# Substitutions in a minibinder against a DUF5615 domain-containing protein

A phenylalanine stands out on the last strand of the target, a bacterial DUF5615 domain-containing protein. A 78-residue minibinder gathers side chains around this ring, pairs its own third strand with the target's strand, and reaches across to a neighbouring helix.

Target sequence: MSPKYLIDVNLPYYFSFWNNPEYIHQLDIERTAKDSDIWSYAQRGAMTIVTKDSDFSNRMLVSLPPPRVIHFRVGNITMKAFHSLVAGIWNEAIELSENYKLVVIFDDKIEAFN

Starting binder sequence: MSAEEKEELVRRRIKELLRERGVDVEGLPIEVRVIRLGGKPAFMVVIDDYLAFILRDDPRKEEKLREAAEKYVELRRQ

In silico complex, binder last:
């Protein structure tokens, strides 16, 4: 089974919401990969990049899928707060990402763009 | 108030905000659906199958609807 989601290096490696075969973490590919390499990897696999880095979302706005992007724009929060956030919104974020090329998650809203 | 009544109020409000910003809202598809987000009520607003917003049903809703209207205009200008 090929993974559907690529978790970038700045997101937790051990995390209950992406602890299954649908997810691959950048650390399992190449720790120091450039953003362009991650983009190309996700593009080849028709994946969704999950990231905290606005560079991926900015590129997605002017690109066609694949890849797609889920961008956490939540600032510096604790791991406990991040887990609680994701628990509250992950099902909706995933559903949106199937229909929109870019999903941006804030602490108080979600935006999605085609 | 029913979910449908809430949806219509939000739909009318987003149309007003878009109209105020110079958008011709006649024939512009706008869908509003009441959903649950983390077990709490929220609205999903979809404009022209191009931009979607999920906003909690709380007092900050009006501010977020204004942000959505502004975002739509900004993106369509490009």

Every structure and every effect on binding described here is computed rather than measured. Each step makes one or more substitutions in the running best, which at first is the starting binder. Residues numbered up to 78 below belong to the binder, and those from 88 onward to the target.

## Step 1: L37->V

L37, on the binder's first strand, rests against I89 and E92 of the target helix. In which direction does L37->V shift affinity?

Prediction: Downward; affinity likely drops. Valine meets the same two residues, but its shorter, beta-branched side chain probably fills the space less well. Leucine stays.

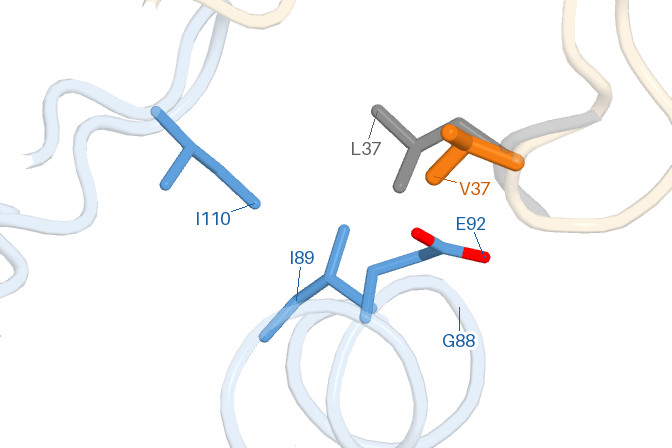
L37->V beside target G88, I89, E92 and I110, with the old side chain in gray, the new one in orange and target residues in blue. These views use one predicted model apiece and draw its polar contacts as dashes; the text follows the consensus of the predictions, so the two can differ.

## Step 2: R36->Q

R36, also on the first strand, only grazes target E92. Is R36->Q favourable or unfavourable for binding?

Prediction: Neither; it looks neutral. Glutamine grazes E92 too, which suggests that the positive charge contributes little here. The running best keeps R36.

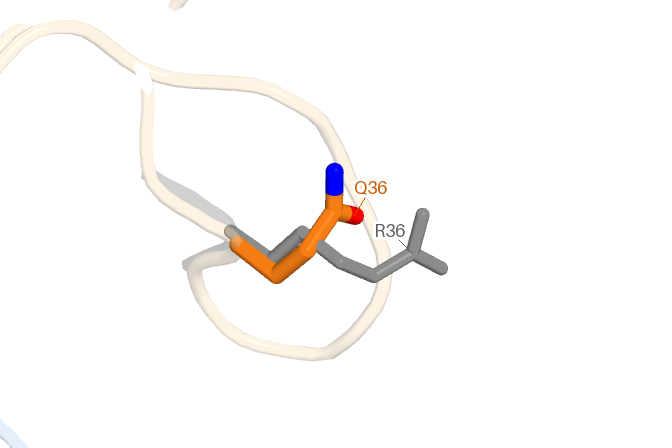
R36->Q, with no target residue near enough to be drawn.

## Step 3: L37->S

Binder L37 lays a hydrophobic side chain on target I89 and E92. Is L37->S positive, negative or null for affinity?

Prediction: Strongly negative, most likely. Serine only skims G88, I89 and E92. Together with the milder loss from valine, this suggests that the helix needs a nonpolar partner with leucine's reach. L37 is retained.

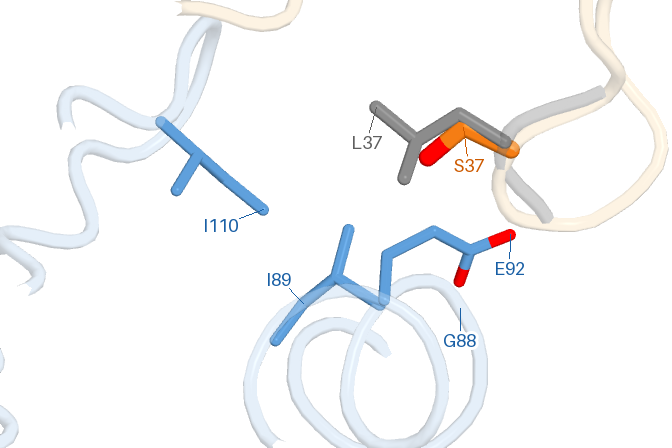
L37->S with target G88, I89, E92 and I110.

## Step 4: Y50->V

Y50, on the binder's third strand, lies against target N114 and shares a backbone hydrogen bond with it. Suppose Y50->V is present: does this become a poorer binder?

Prediction: No, about as good as before. Valine loses the packing but keeps the hydrogen bond, so the ring appears dispensable. The running best is unchanged.

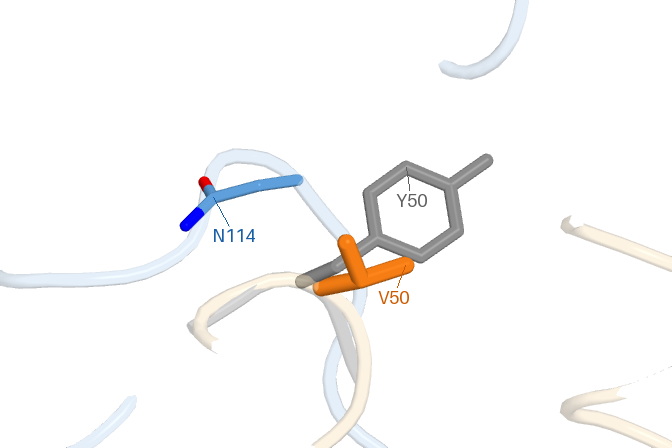
Y50->V next to target N114.

## Step 5: I35->V, F53->N, R60->L and E67->A

On the binder's strands, I35 brushes target E92 and F53 presses on E111. On its second helix, R60 brushes D108 and E67 forms a salt bridge with K109. With I35->V, F53->N, R60->L and E67->A, does the binder lose grip?

Prediction: Yes, its grip is expected to loosen greatly. The variant cannot be placed reliably on the target and is dropped. Asparagine suits strands poorly and alanine cannot form a salt bridge, but no single substitution can be blamed.

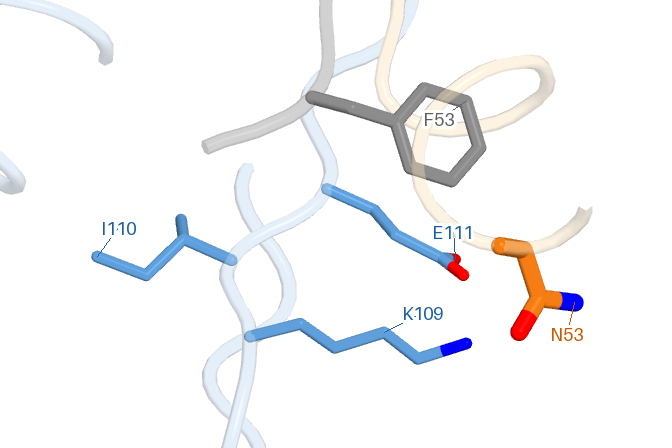
F53->N with target K109, I110 and E111, the variant overlaid on the earlier design's pose.

## Step 6: V46->M

V46, on the binder's second strand, makes marginal contact with target Y100. Which way does V46->M move affinity?

Prediction: Neither way; affinity is likely unchanged. Methionine's contact with Y100 is just as marginal, so the extra length seems to find nothing to fill. Valine stays.

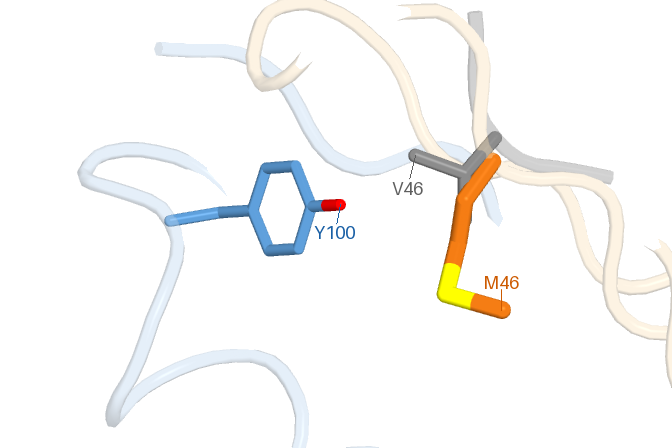
V46->M near target Y100.

## Step 7: R60->K

R60, on the binder's second helix, sits at the fringe of target D108. Does R60->K favour or disfavour binding?

Prediction: Neither; it appears neutral. Lysine keeps the charge but has no lasting contact with the target, and so faint a touch is apparently cheap to lose. R60 remains.

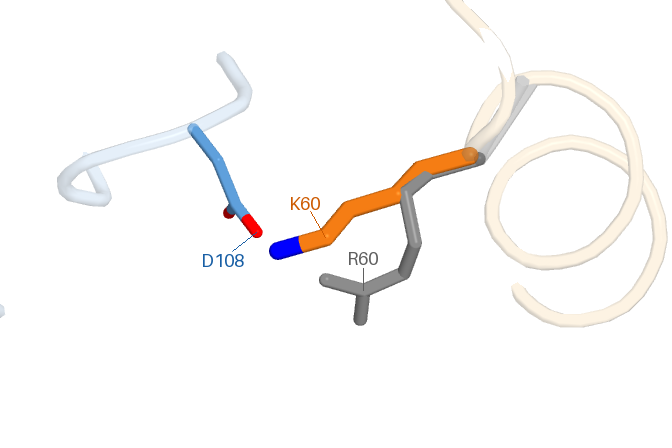
R60->K with target D108.

## Step 8: E67->D

Binder E67 reaches from the second helix to form a salt bridge with target K109. Does E67->D rate as positive, negative or null for affinity?

Prediction: Null, most likely. The shorter aspartate hardly reaches K109, while binder K64 now settles against that lysine. Either the new contact compensates or the bridge is worth little. The running best keeps E67.

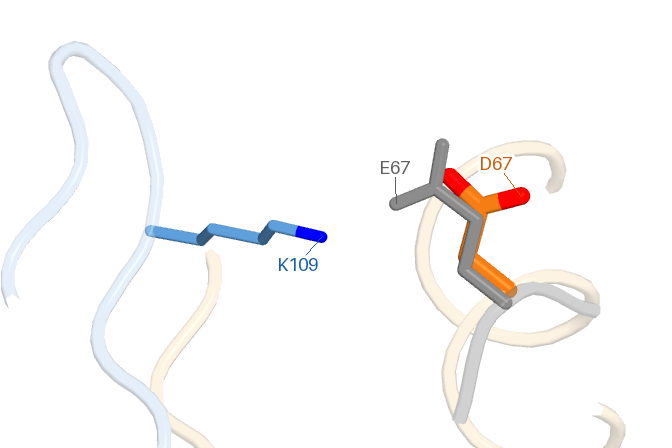
E67->D with target K109.

## Step 9: A52->Y, L55->Q, R56->W and K71->M

On the binder's third strand, A52 nestles against target Y100 and shares a backbone hydrogen bond with A112, while L55 and R56 graze K109 and I89 respectively. K71, on the second helix, leans on F113. Suppose A52->Y, L55->Q, R56->W and K71->M are present: is the binder poorer?

Prediction: Yes, probably far poorer. No dependable bound arrangement emerges, and the variant is discarded. A tyrosine in place of the small alanine could push the paired strands apart, although the other substitutions may contribute.

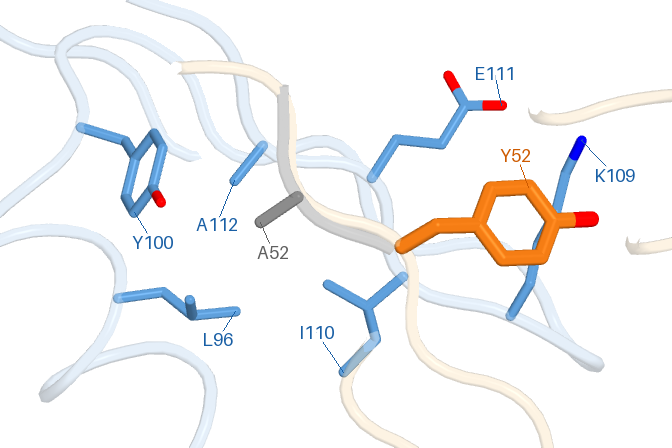
A52->Y with target L96, Y100 and K109 through A112, the variant overlaid on the earlier design's pose.

## Step 10: Y50->R

Binder Y50 holds target N114 through both packing and a backbone hydrogen bond. If the Y50->R variant is made, does it lose grip?

Prediction: No, its modelled grip tightens, and it becomes the running best. Arginine keeps only the backbone bond, just as valine does without any gain, so the contacts do not explain the result. One possibility is longer-range attraction to negative charge, such as the carboxylate where the target chain ends at N114.

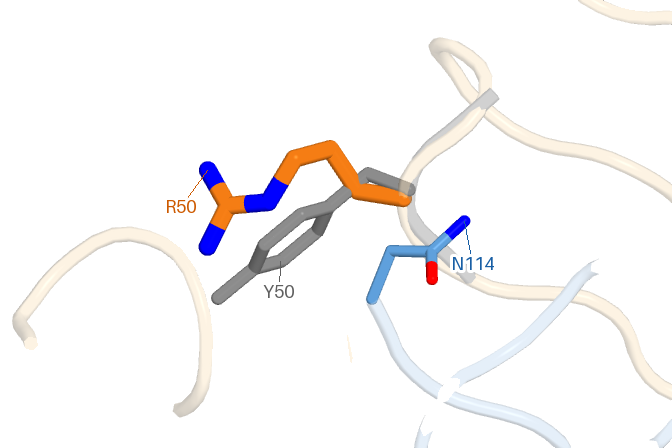
Y50->R next to target N114.

## Step 11: R60->N

In the current running best, binder R60 forms a salt bridge with target D108. In which direction does R60->N shift affinity?

Prediction: Neither direction; affinity likely holds steady. Asparagine makes no stable target contact, so this bridge seems expendable, perhaps because binder K64 also pairs with D108. The substitution is not adopted.

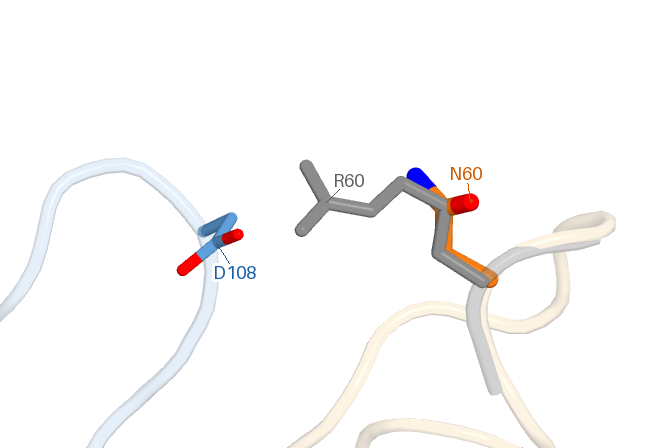
R60->N with target D108.

## Step 12: L9->A, M44->D, R56->K and E67->D

L9, on the binder's first helix, has no regular target contact. M44, on the second strand, skims target L96, R56 skims I89, and E67 bridges to K109. Are L9->A, M44->D, R56->K and E67->D together favourable or unfavourable?

Prediction: Very unfavourable, so the set is dropped. A9 and K56 have no settled target partner, D67 only brushes K109, and D44 brings a negative charge close to target E92. That repulsion is a plausible cause, since E67->D alone looks neutral in step 8, but L9->A might also weaken the binder's fold.

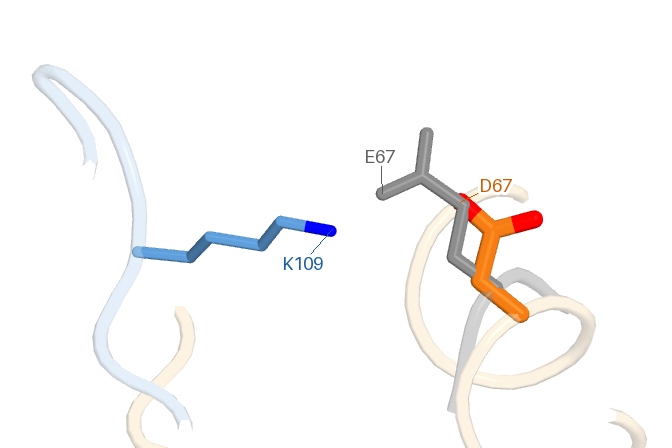
E67->D, one of this step's substitutions, with target K109.

## Step 13: R56->Y

R56, on the binder's third strand, makes only glancing contact with target I89. Is R56->Y positive, negative or null for affinity?

Prediction: Positive, most likely, and Y56 joins R50 in the running best. Tyrosine lies against target D108. Elsewhere, binder L37 gains contact with I110 while binder I54 loses its packing against L96. The ring probably offers a firmer surface than flexible arginine and may subtly reseat the binder.

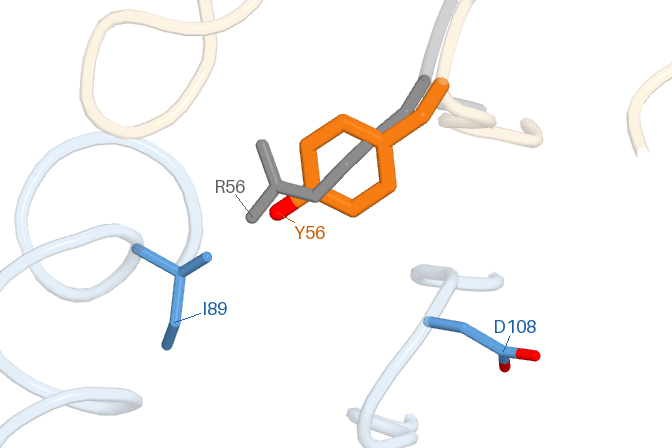
R56->Y with target I89 and D108.

## Step 14: G38->A

G38, in a binder loop, shares a backbone hydrogen bond with target G88. Suppose G38->A is present: does the design bind more poorly?

Prediction: No, about as well as before. Alanine preserves the bond and adds packing against G88. There seems to be room for a methyl group but little reward for it, and the running best is unchanged.

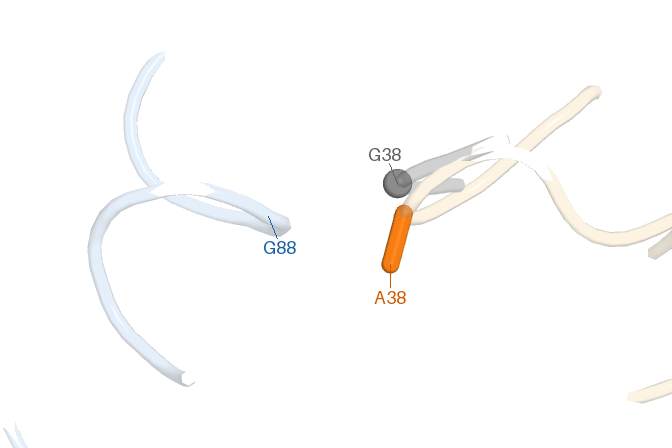
G38->A beside target G88.

## Step 15: A52->M

Binder A52 sits within the paired strand, touching target Y100 and bonding to the backbone of A112. Does the A52->M variant lose grip on the target?

Prediction: Yes, its computed grip loosens sharply. Methionine keeps the backbone bond and touches L96 and A112 as well as Y100. More contact need not mean a better fit: the long side chain probably crowds a space suited to a methyl group. Alanine stays.

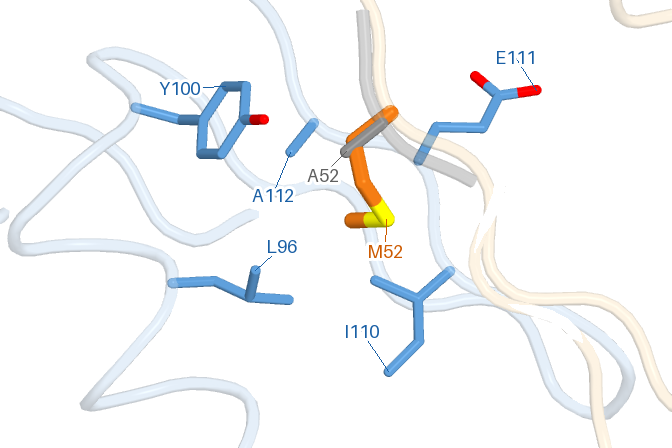
A52->M among target L96, Y100, I110, E111 and A112.

## Step 16: G38->A, Y56->N, E67->N and K71->M

Binder G38 bonds to the backbone of target G88, Y56 rests on D108, E67 pairs with K109, and K71 lies on F113. Which way do G38->A, Y56->N, E67->N and K71->M shift affinity?

Prediction: Downward; affinity likely drops steeply, and the set is rejected. A38 adds packing on G88, and M71 touches both E111 and F113. However, N56 scarcely reaches D108, N67 loses the salt bridge, and binder K64 trades packing on D108 for a hydrogen bond to its backbone. Thinner contact around D108 and K109 may explain the loss, though the cause is not isolated.

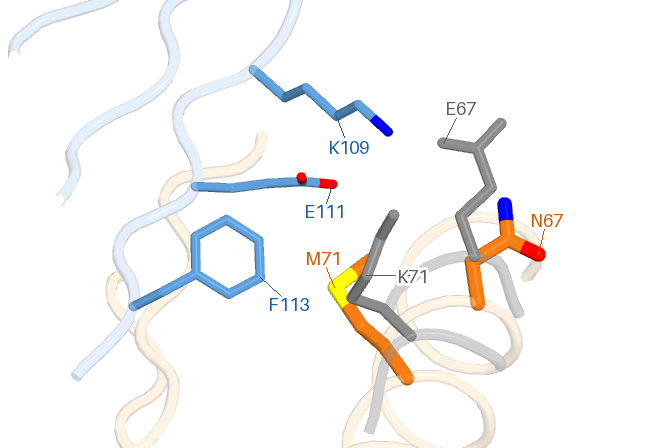
K71->M and E67->N with target K109, E111 and F113.

## Step 17: G38->A, M44->K, F53->M and K61->A

Binder G38 bonds to target G88, M44 lightly touches E92 and L96, and F53 presses on E111. K61, on the second helix, has no consistent target contact. Are G38->A, M44->K, F53->M and K61->A favourable or unfavourable for binding?

Prediction: Favourable, and all four are carried forward. A38 keeps its bond and fits against G88, K44 grazes L96, M53 still meets E111, and A61 remains unengaged. Binder I54 regains L96 and K71 now lies against E111, although binder E67 comes close to the like charge of E111.

Lysine at 44 may suit the acidic neighbourhood of E92, and flexible M53 may make room for K71. G38->A alone looks neutral, and the gain cannot be assigned to any one substitution.

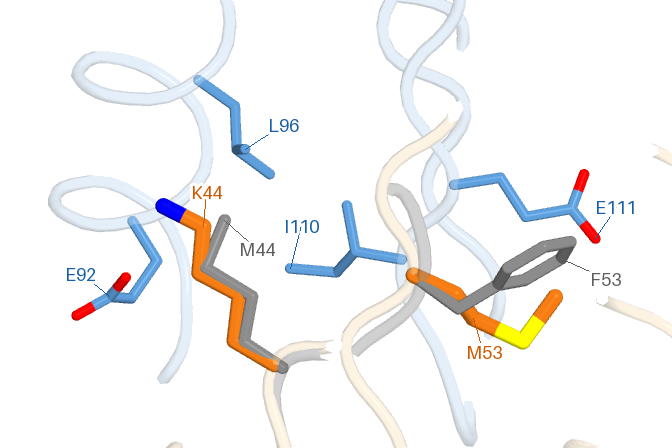
F53->M and M44->K with target E92, L96, I110 and E111.

## The design with G38->A, M44->K, Y50->R, F53->M, R56->Y and K61->A

The design from step 17 is the overall best. It is predicted to bind far better than the starting binder, and its interface is modelled with confidence.

Final binder sequence: MSAEEKEELVRRRIKELLRERGVDVEGLPIEVRVIRLAGKPAFKVVIDDRLAMILYDDPRAEEKLREAAEKYVELRRQ

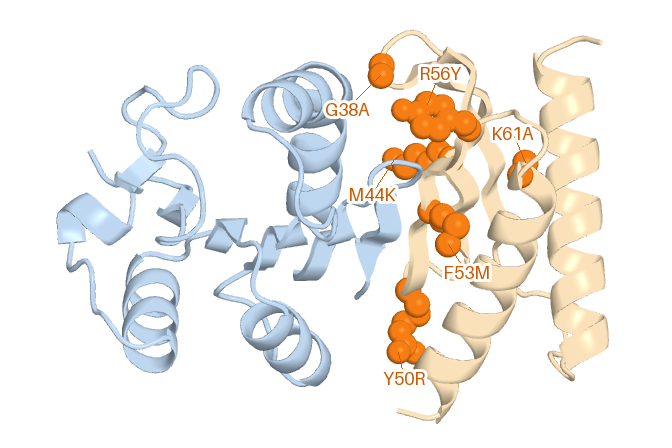
The whole final complex, with the target in pale blue, the binder in pale orange and side chains that differ from the start as orange spheres.

## What this target wants from a binder

The predictions favour a binder that pairs with the target's last strand, through backbone hydrogen bonds from binder positions 50, 52 and 54 to N114, A112 and I110. Position 52 does best as a small alanine against target Y100. Larger nonpolar side chains belong nearby, with binder I54 on L96 and I110, and binder L51 and L75 on F113. The target helix prefers leucine at binder position 37 and accepts glycine or alanine at 38.

Around this core, the models favour arginine at 50 and tyrosine at 56. Binder K64, E67 and K71 offer complementary charges to target D108, K109 and E111, although the salt bridge from either E67 or R60 can be lost alone at little predicted cost.

The clearest things to avoid are a shorter or polar side chain at 37 and bulk at 52. With less certainty, because the evidence comes from combined substitutions, the predictions also argue against an acid at 44 near target E92 and against removing several contacts along target D108 to E111 at once.